The target was the KH type-2 domain of the GTPase Era from Dinoroseobacter shibae.

Target sequence: LHQELPYQLTVETENWEERKDGSVRIDQVVYVMRDGHKGILLGHKGETAKAVSKAAREELVEFLGRKVHLFLQVKVRP

Starting nanobody, numbered sequentially along the chain: QVQLVESGGGLVQAGGSLRLSCVVSGSPLFILAMGWYRQAPGKQRELVAAIFYNDGTDYVDSVKGRFTISKDNAKKTVYLQMNSLKPEDTADYFCNLTQLFGPRNNVWGQGTQVTVSS

Predicted complex (target, then binder):
């Protein structure tokens, strides 16, 4: 599998559920190696994380042609 | 499908400048961050600079004030402007792309060599 390097961002998909109504629920965690990177990705009061989630969902809707429920977390890797 | 091609490396005298380019081809599924890493012989690959979705940046301490990462979304290109180069900057420089979706979340280029002579 992937070999992770220091300071590398990684993404883990914890759930990918295709629902009966045709929508998709996706739960992901973005792992960062530094508190500073978490701050950049979250932004002031989480504003950047909200913008990322909205933009990412919209792009995936266009790509899949399905309604998407996207939930993102940012965590610092121990 | 997603590929990264670095260019702009070469031989330069200490105190000189180089600009590296990393062109993204294919269709990445939401670029969360891109970055430049470097690896000198016998050493581990280390982060040099990163640029995030919201244009936030971070740099390793040894290059702060000398290197600048930037991007041009229209050209799907990320740059590393390297000024005041030192022999210690000699390394193979690699571009990395982190995408939120897709079969591989991290994509690497093949690298471009930077050699700084004294």
């Amino acid at each position: 599998l992937h070999q992770e390097l220091p300071y590398q961002l990684t993404v883990e998909t914890e759930n990918w559920e295709e629902r009966k109504d045709g929508s998709v629920r996706i739960d992901q965690v973005v792992y960062v190696m530094r508190d500073g990177h978490k701050g950049i990705l979250l932004g002031h009061k989480g504003e950047t994380a909200k913008a990322v989630s909205k933009a990412a969902r919209e792009e995936l809707v266009e790509f899949l042609g399905r309604k998407v429920h996207l939930f993102l977390q940012v965590k610092v890797r121990p | 499908q997603v590929q990264l091609v670095e260019s702009g490396g070469g031989l330069v005298q200490a105190g000189g400048s180089l600009r590296l380019s990393c062109v993204v081809s294919g269709s990445p599924l939401f670029i969360l961050a891109m970055g430049w890493y470097r690896q000198a012989p016998g050493k581990q690959r280390e982060l040099v600079a990163a640029i995030f979705y919201n244009d936030g940046t971070d740099y390793v301490d040894s290059v702060k004030g000398r290197f600048t990462i930037s991007k041009d979304n229209a050209k799907k290109t990320v740059y590393l402007q390297m000024n005041s180069l030192k022999p210690e900057d000699t390394a193979d420089y690699f571009c990395n792309l982190t995408q939120l979706f897709g079969p591989r979340n991290n994509v690497w280029g093949q690298g471009t060599q930077v050699t700084v002579s004294s």

All structures and binding changes were computed predictions, and none was measured experimentally.

## Mutant 1

The replacement p.Phe101Leu in the binder's CDR3 was predicted to weaken binding relative to the starting design, the initial reference. Phe101 had bridged target strand residues Gln28 and Leu70 and helix residues Ala56 and Leu60, whereas leucine reached only Leu60. Neighbouring binder Leu100 also lost target Leu72. The smaller side chain probably underfilled this largely hydrophobic site.

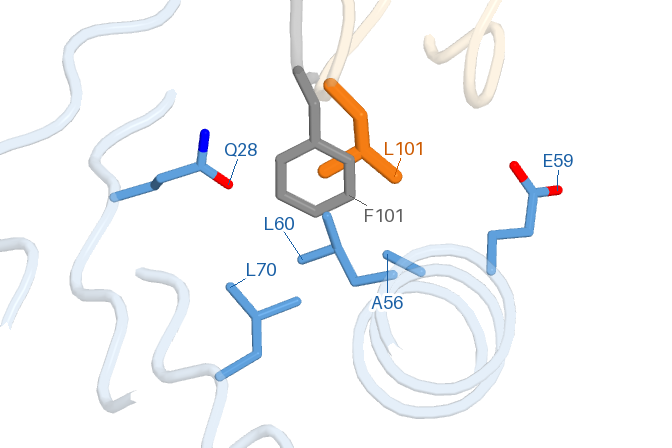
The p.Phe101Leu site with target Gln28, Ala56, Leu60 and Leu70, showing the old side chain in gray, the new in orange and target residues in blue. Throughout, dashed lines are the polar contacts of just the one model drawn; the description keeps to bonds found in a majority of the models.

## Mutant 2

Predicted affinity was lower with p.Leu100Trp in CDR3. Leucine had contacted target Val11, Gln28 and Leu72, with a backbone hydrogen bond to Gln28. Tryptophan still touched all three and added Val30, Val52 and Ala56, but binder Phe101 lost target Leu70. The bulky ring may have gained its contacts by crowding its neighbour.

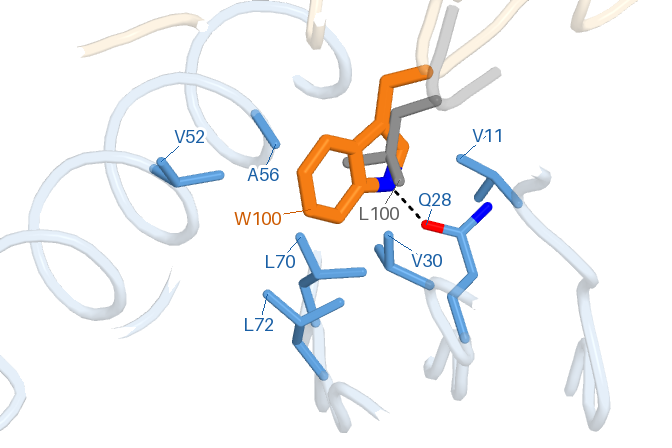
Position 100 in p.Leu100Trp, among target Val11, Gln28, Val30, Val52, Ala56 and Leu72.

## Mutant 3

With p.Gln99Ser in CDR3, predicted binding was essentially unchanged. Both glutamine and serine only grazed target Val11, so shortening this polar side chain apparently cost little.

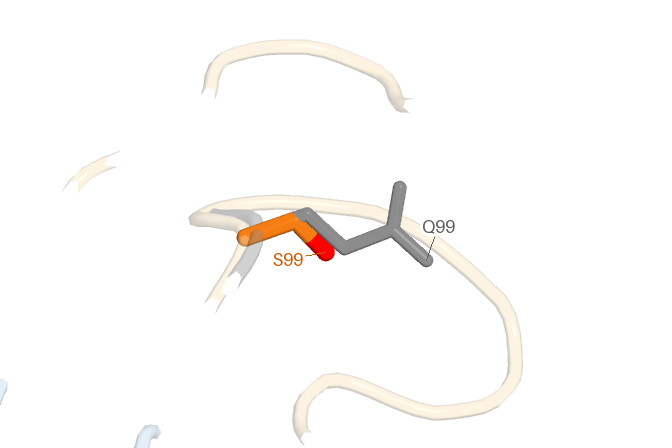
The p.Gln99Ser site, with no target residue near enough to be drawn.

## Mutant 4

The CDR3 replacement p.Leu100Met left predicted affinity about the same. Methionine kept the backbone hydrogen bond to target Gln28 and the contact with Leu72, while exchanging packing against Val11 and Gln28 for Ala56 and Leu70. A flexible hydrophobic chain of roughly leucine's volume seemed an even trade.

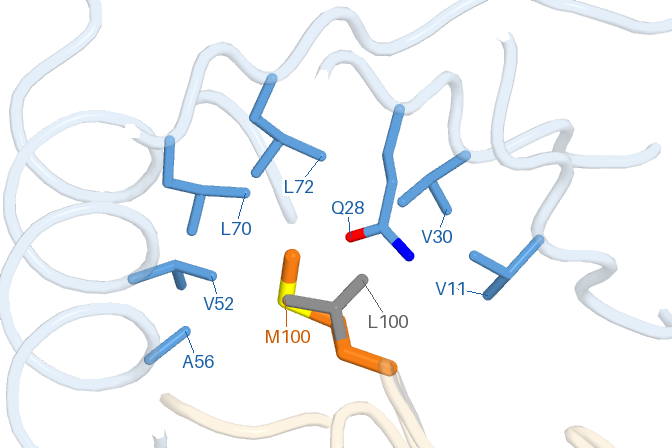
The p.Leu100Met replacement beside target Val11, Gln28, Ala56, Leu70 and Leu72.

## Mutant 5

Predicted binding was much the same after p.Arg104Thr in CDR3. Neither residue made a lasting contact with the target, suggesting that the positive charge contributed little. Binder Asn106 lost its hydrogen bond to target Gln8 without evident cost.

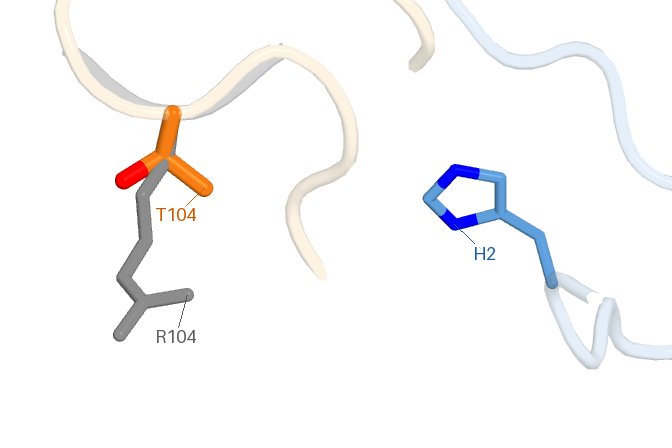
Position 104 in p.Arg104Thr, with target His2.

## Mutant 6

The p.Thr98Ala mutant, altered in CDR3, had about the same predicted affinity as the reference. Alanine, like threonine, rested against Leu9 in a target loop, so the hydroxyl appeared dispensable. Nearby contacts shifted: binder Leu32 gained target Leu9, and binder Tyr37 and Leu47 engaged target Gln8 as Asn106 released it.

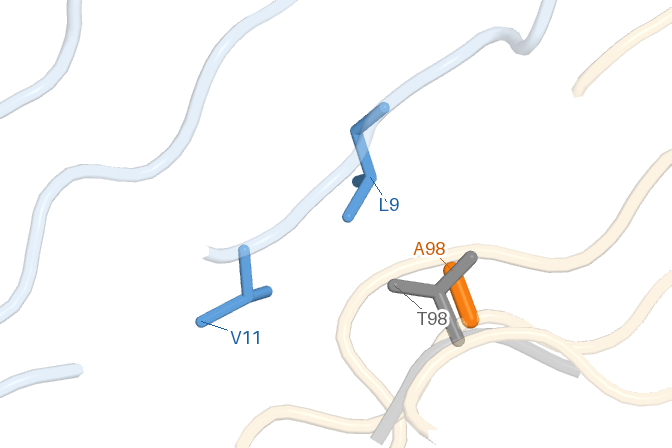
The p.Thr98Ala replacement next to target Leu9 and Val11.

## Mutant 7

In CDR2, p.Thr57Val made no appreciable difference to predicted binding. Threonine and the similarly shaped valine each only brushed target Ile40, probably too lightly for polarity to matter. Contacts with target residues 7 to 9 rearranged without a net benefit.

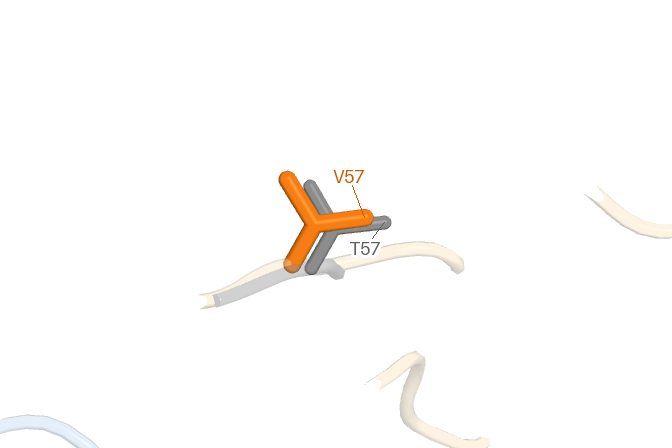
The p.Thr57Val site, where no target residue lies close enough to be shown.

## Mutant 8

The CDR3 replacement p.Leu100Val gave a poorer predicted binder. The backbone hydrogen bond to target Gln28 survived, but leucine's packing against Val11, Gln28 and Leu72 disappeared. Taken with the tryptophan and methionine mutants, this suggested a site suited to a medium-sized hydrophobic residue, with valine too short to reach the target strands.

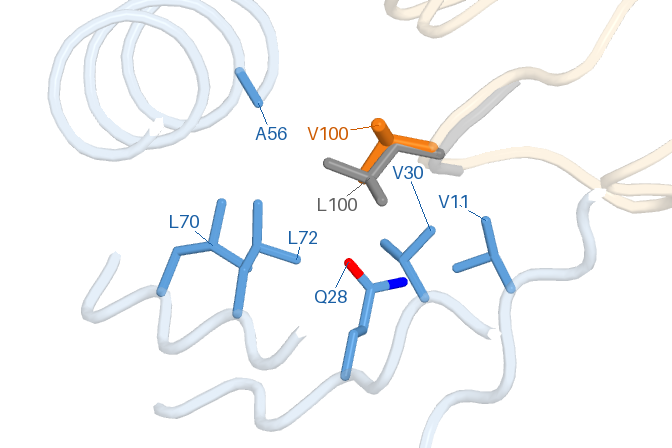
Position 100 in p.Leu100Val, facing target Val11, Gln28 and Leu72.

## Mutant 9

In CDR1, p.Ala33Phe was predicted to strengthen binding. Alanine had scarcely reached target Leu9, whereas phenylalanine lay against both Leu9 and Met33, two hydrophobic loop residues. In the binder framework, Leu47 moved from target Tyr7 to Met33, and Trp108 gained a hydrogen bond to target Gln8. The ring probably filled a vacant space, outweighing the hydrogen bonds lost by binder Asn54 and Asn106. This mutant became the reference.

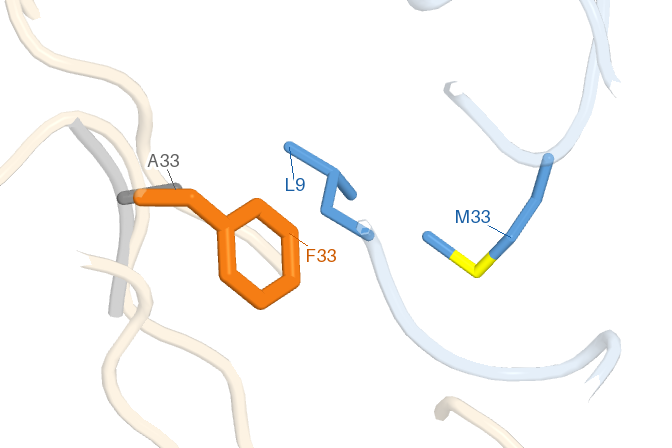
The p.Ala33Phe replacement with target Leu9 and Met33.

## Mutant 10

Predicted affinity was far lower when p.Asp58Asn was made in CDR2 of the new reference. Aspartate had formed a salt bridge with target Arg34 and both packed against and hydrogen-bonded to His37. Asparagine lost these interactions and only skimmed His37 and Ile40, while binder Phe33 and Leu47 lost target Met33. Because the two side chains are nearly identical in size, the negative charge was probably what anchored this region.

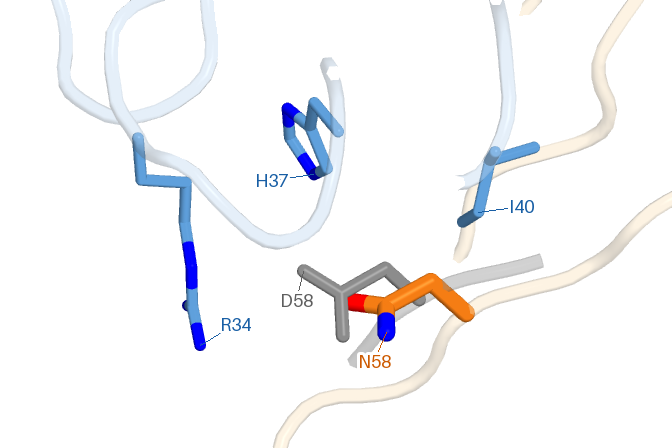
Position 58 in p.Asp58Asn, near target Arg34, His37 and Ile40.

## Mutant 11

Predicted binding was reduced by p.Leu29Ser in CDR1. Leucine had lain against Phe63 on a target helix, whereas serine made only a glancing contact with Glu59. The small polar residue presumably left that aromatic surface uncovered.

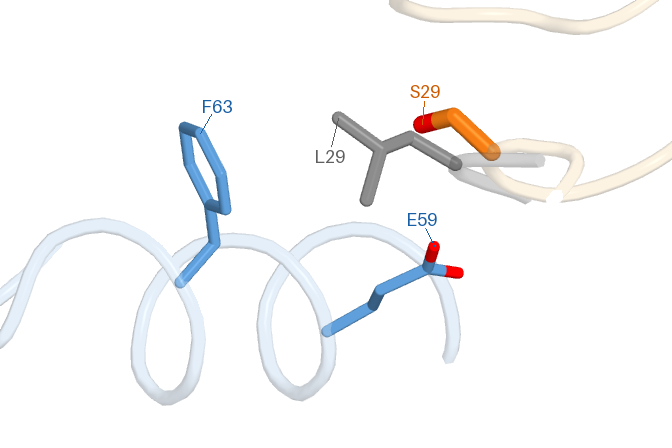
The p.Leu29Ser replacement beside target Glu59 and Phe63.

## Mutant 12

The CDR2 replacement p.Asn54Leu produced a better predicted binder. Asparagine had hydrogen-bonded to the backbone of target Ile40 and contacted Thr48. Leucine gave up the bond but kept Thr48, and adjacent binder Tyr53 gained target Ala55. Nonpolar packing against this helix may have been worth more than the hydrogen bond. The mutant, which also carried Phe33, became the reference.

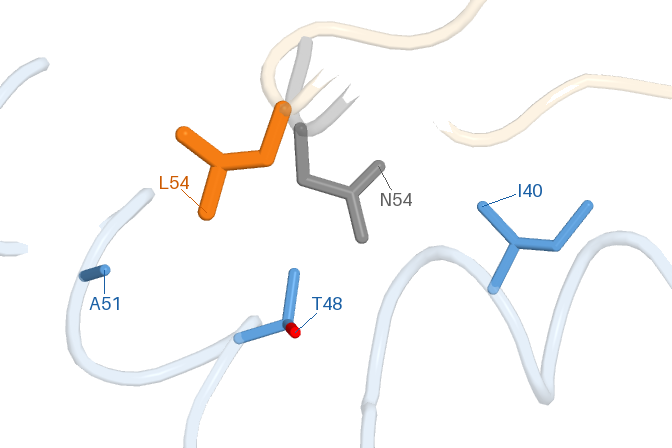
Position 54 in p.Asn54Leu, with target Ile40, Thr48 and Ala51.

## Mutant 13

Against this reference, p.Thr98Ile in CDR3 lowered predicted affinity. Isoleucine kept threonine's contact with target Leu9, but binder Leu32 lost target Leu41, Leu100 exchanged target Val11 for Gln28, and Phe101 lost Gln28. Since alanine had been tolerated in the starting design, the larger side chain may have displaced its neighbours.

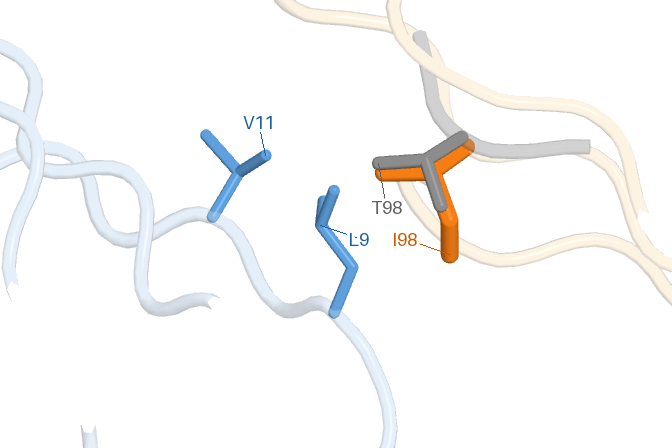
The p.Thr98Ile replacement with target Leu9 and Val11.

## Mutant 14

The CDR2 replacement p.Tyr53Met was predicted to weaken binding greatly. Tyrosine had covered Val52 and Ala55 on a target helix, while methionine kept Val52 and traded Ala55 for Leu41. That modest exchange did not explain the size of the drop, although a flat ring may suit this surface better than a flexible chain.

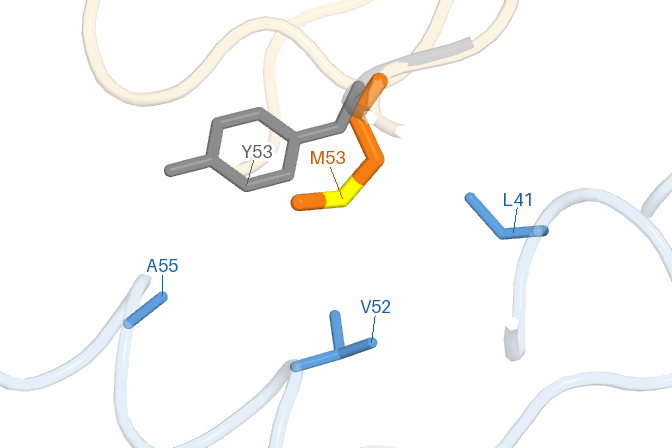
Position 53 in p.Tyr53Met, against target Leu41, Val52 and Ala55.

## Mutant 15

At the same position, p.Tyr53Glu gave a much poorer predicted binder. Glutamate lost target Ala55 and hardly touched Val52, which binder Leu54 now contacted. A carboxylate is ill suited to a nonpolar patch, but uncharged methionine had also fared badly, so loss of the aromatic ring was the likelier common cause.

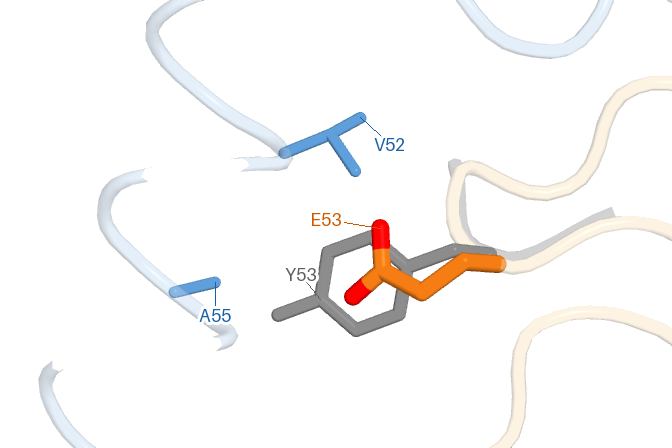
The p.Tyr53Glu replacement near target Val52 and Ala55.

## Mutant 16

With p.Phe33Trp in CDR1, predicted binding was reduced. Tryptophan retained target Leu9 and reached Tyr7 and His37, but lost phenylalanine's contact with Met33. Binder Leu47 also shifted from Met33 back to target Tyr7. Phenylalanine had outperformed both a smaller and a larger residue, probably because it best fitted the space by Leu9 and Met33.

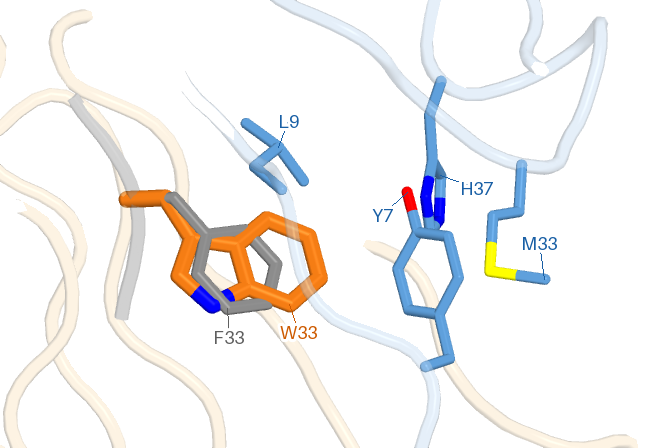
Position 33 in p.Phe33Trp, among target Tyr7, Leu9, Met33 and His37.

## Final design and target preferences

The best design was mutant 12, which carried p.Ala33Phe and p.Asn54Leu. Its predicted affinity was far higher than that of the starting nanobody, and its interface was modelled with confidence.

Final sequence: QVQLVESGGGLVQAGGSLRLSCVVSGSPLFILFMGWYRQAPGKQRELVAAIFYLDGTDYVDSVKGRFTISKDNAKKTVYLQMNSLKPEDTADYFCNLTQLFGPRNNVWGQGTQVTVSS

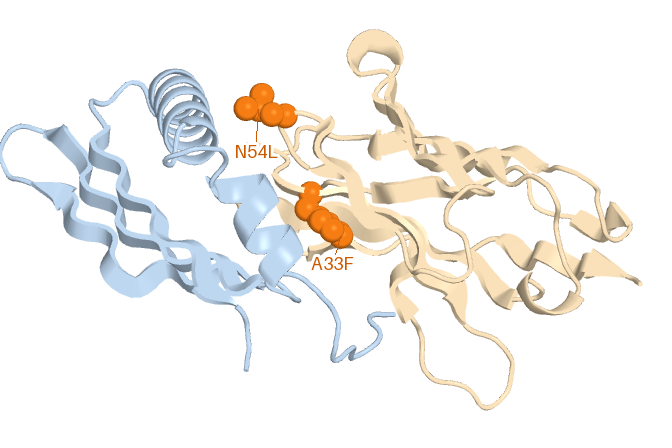
The final complex, with the target in pale blue, the binder in pale orange and side chains that differ from the start as orange spheres.

The predictions favored a mostly hydrophobic interface with one charged anchor. The largest losses came from replacing binder Asp58, whose carboxylate engaged target Arg34 and His37, and Tyr53, whose ring covered target Val52 and Ala55. Phenylalanine was preferred at binder position 33, against target Leu9 and Met33, and at 101, between the target's strands and helix. Leucine suited position 29 by target Phe63 and position 54 by Thr48, while position 100 accepted leucine or methionine. Binder Phe30 and Phe52 also made broad contacts with the target helices but were not varied.

The predictions disfavored removing the charge at binder position 58 or the ring at 53, shrinking the side chains at 29, 100 or 101, and adding excess bulk, namely tryptophan at 33 or 100 and isoleucine at 98. The replacements at peripheral positions 57, 99 and 104 made little difference. Overall, the modelled target favored side chains that fitted its hydrophobic patches over larger ones that merely touched more residues.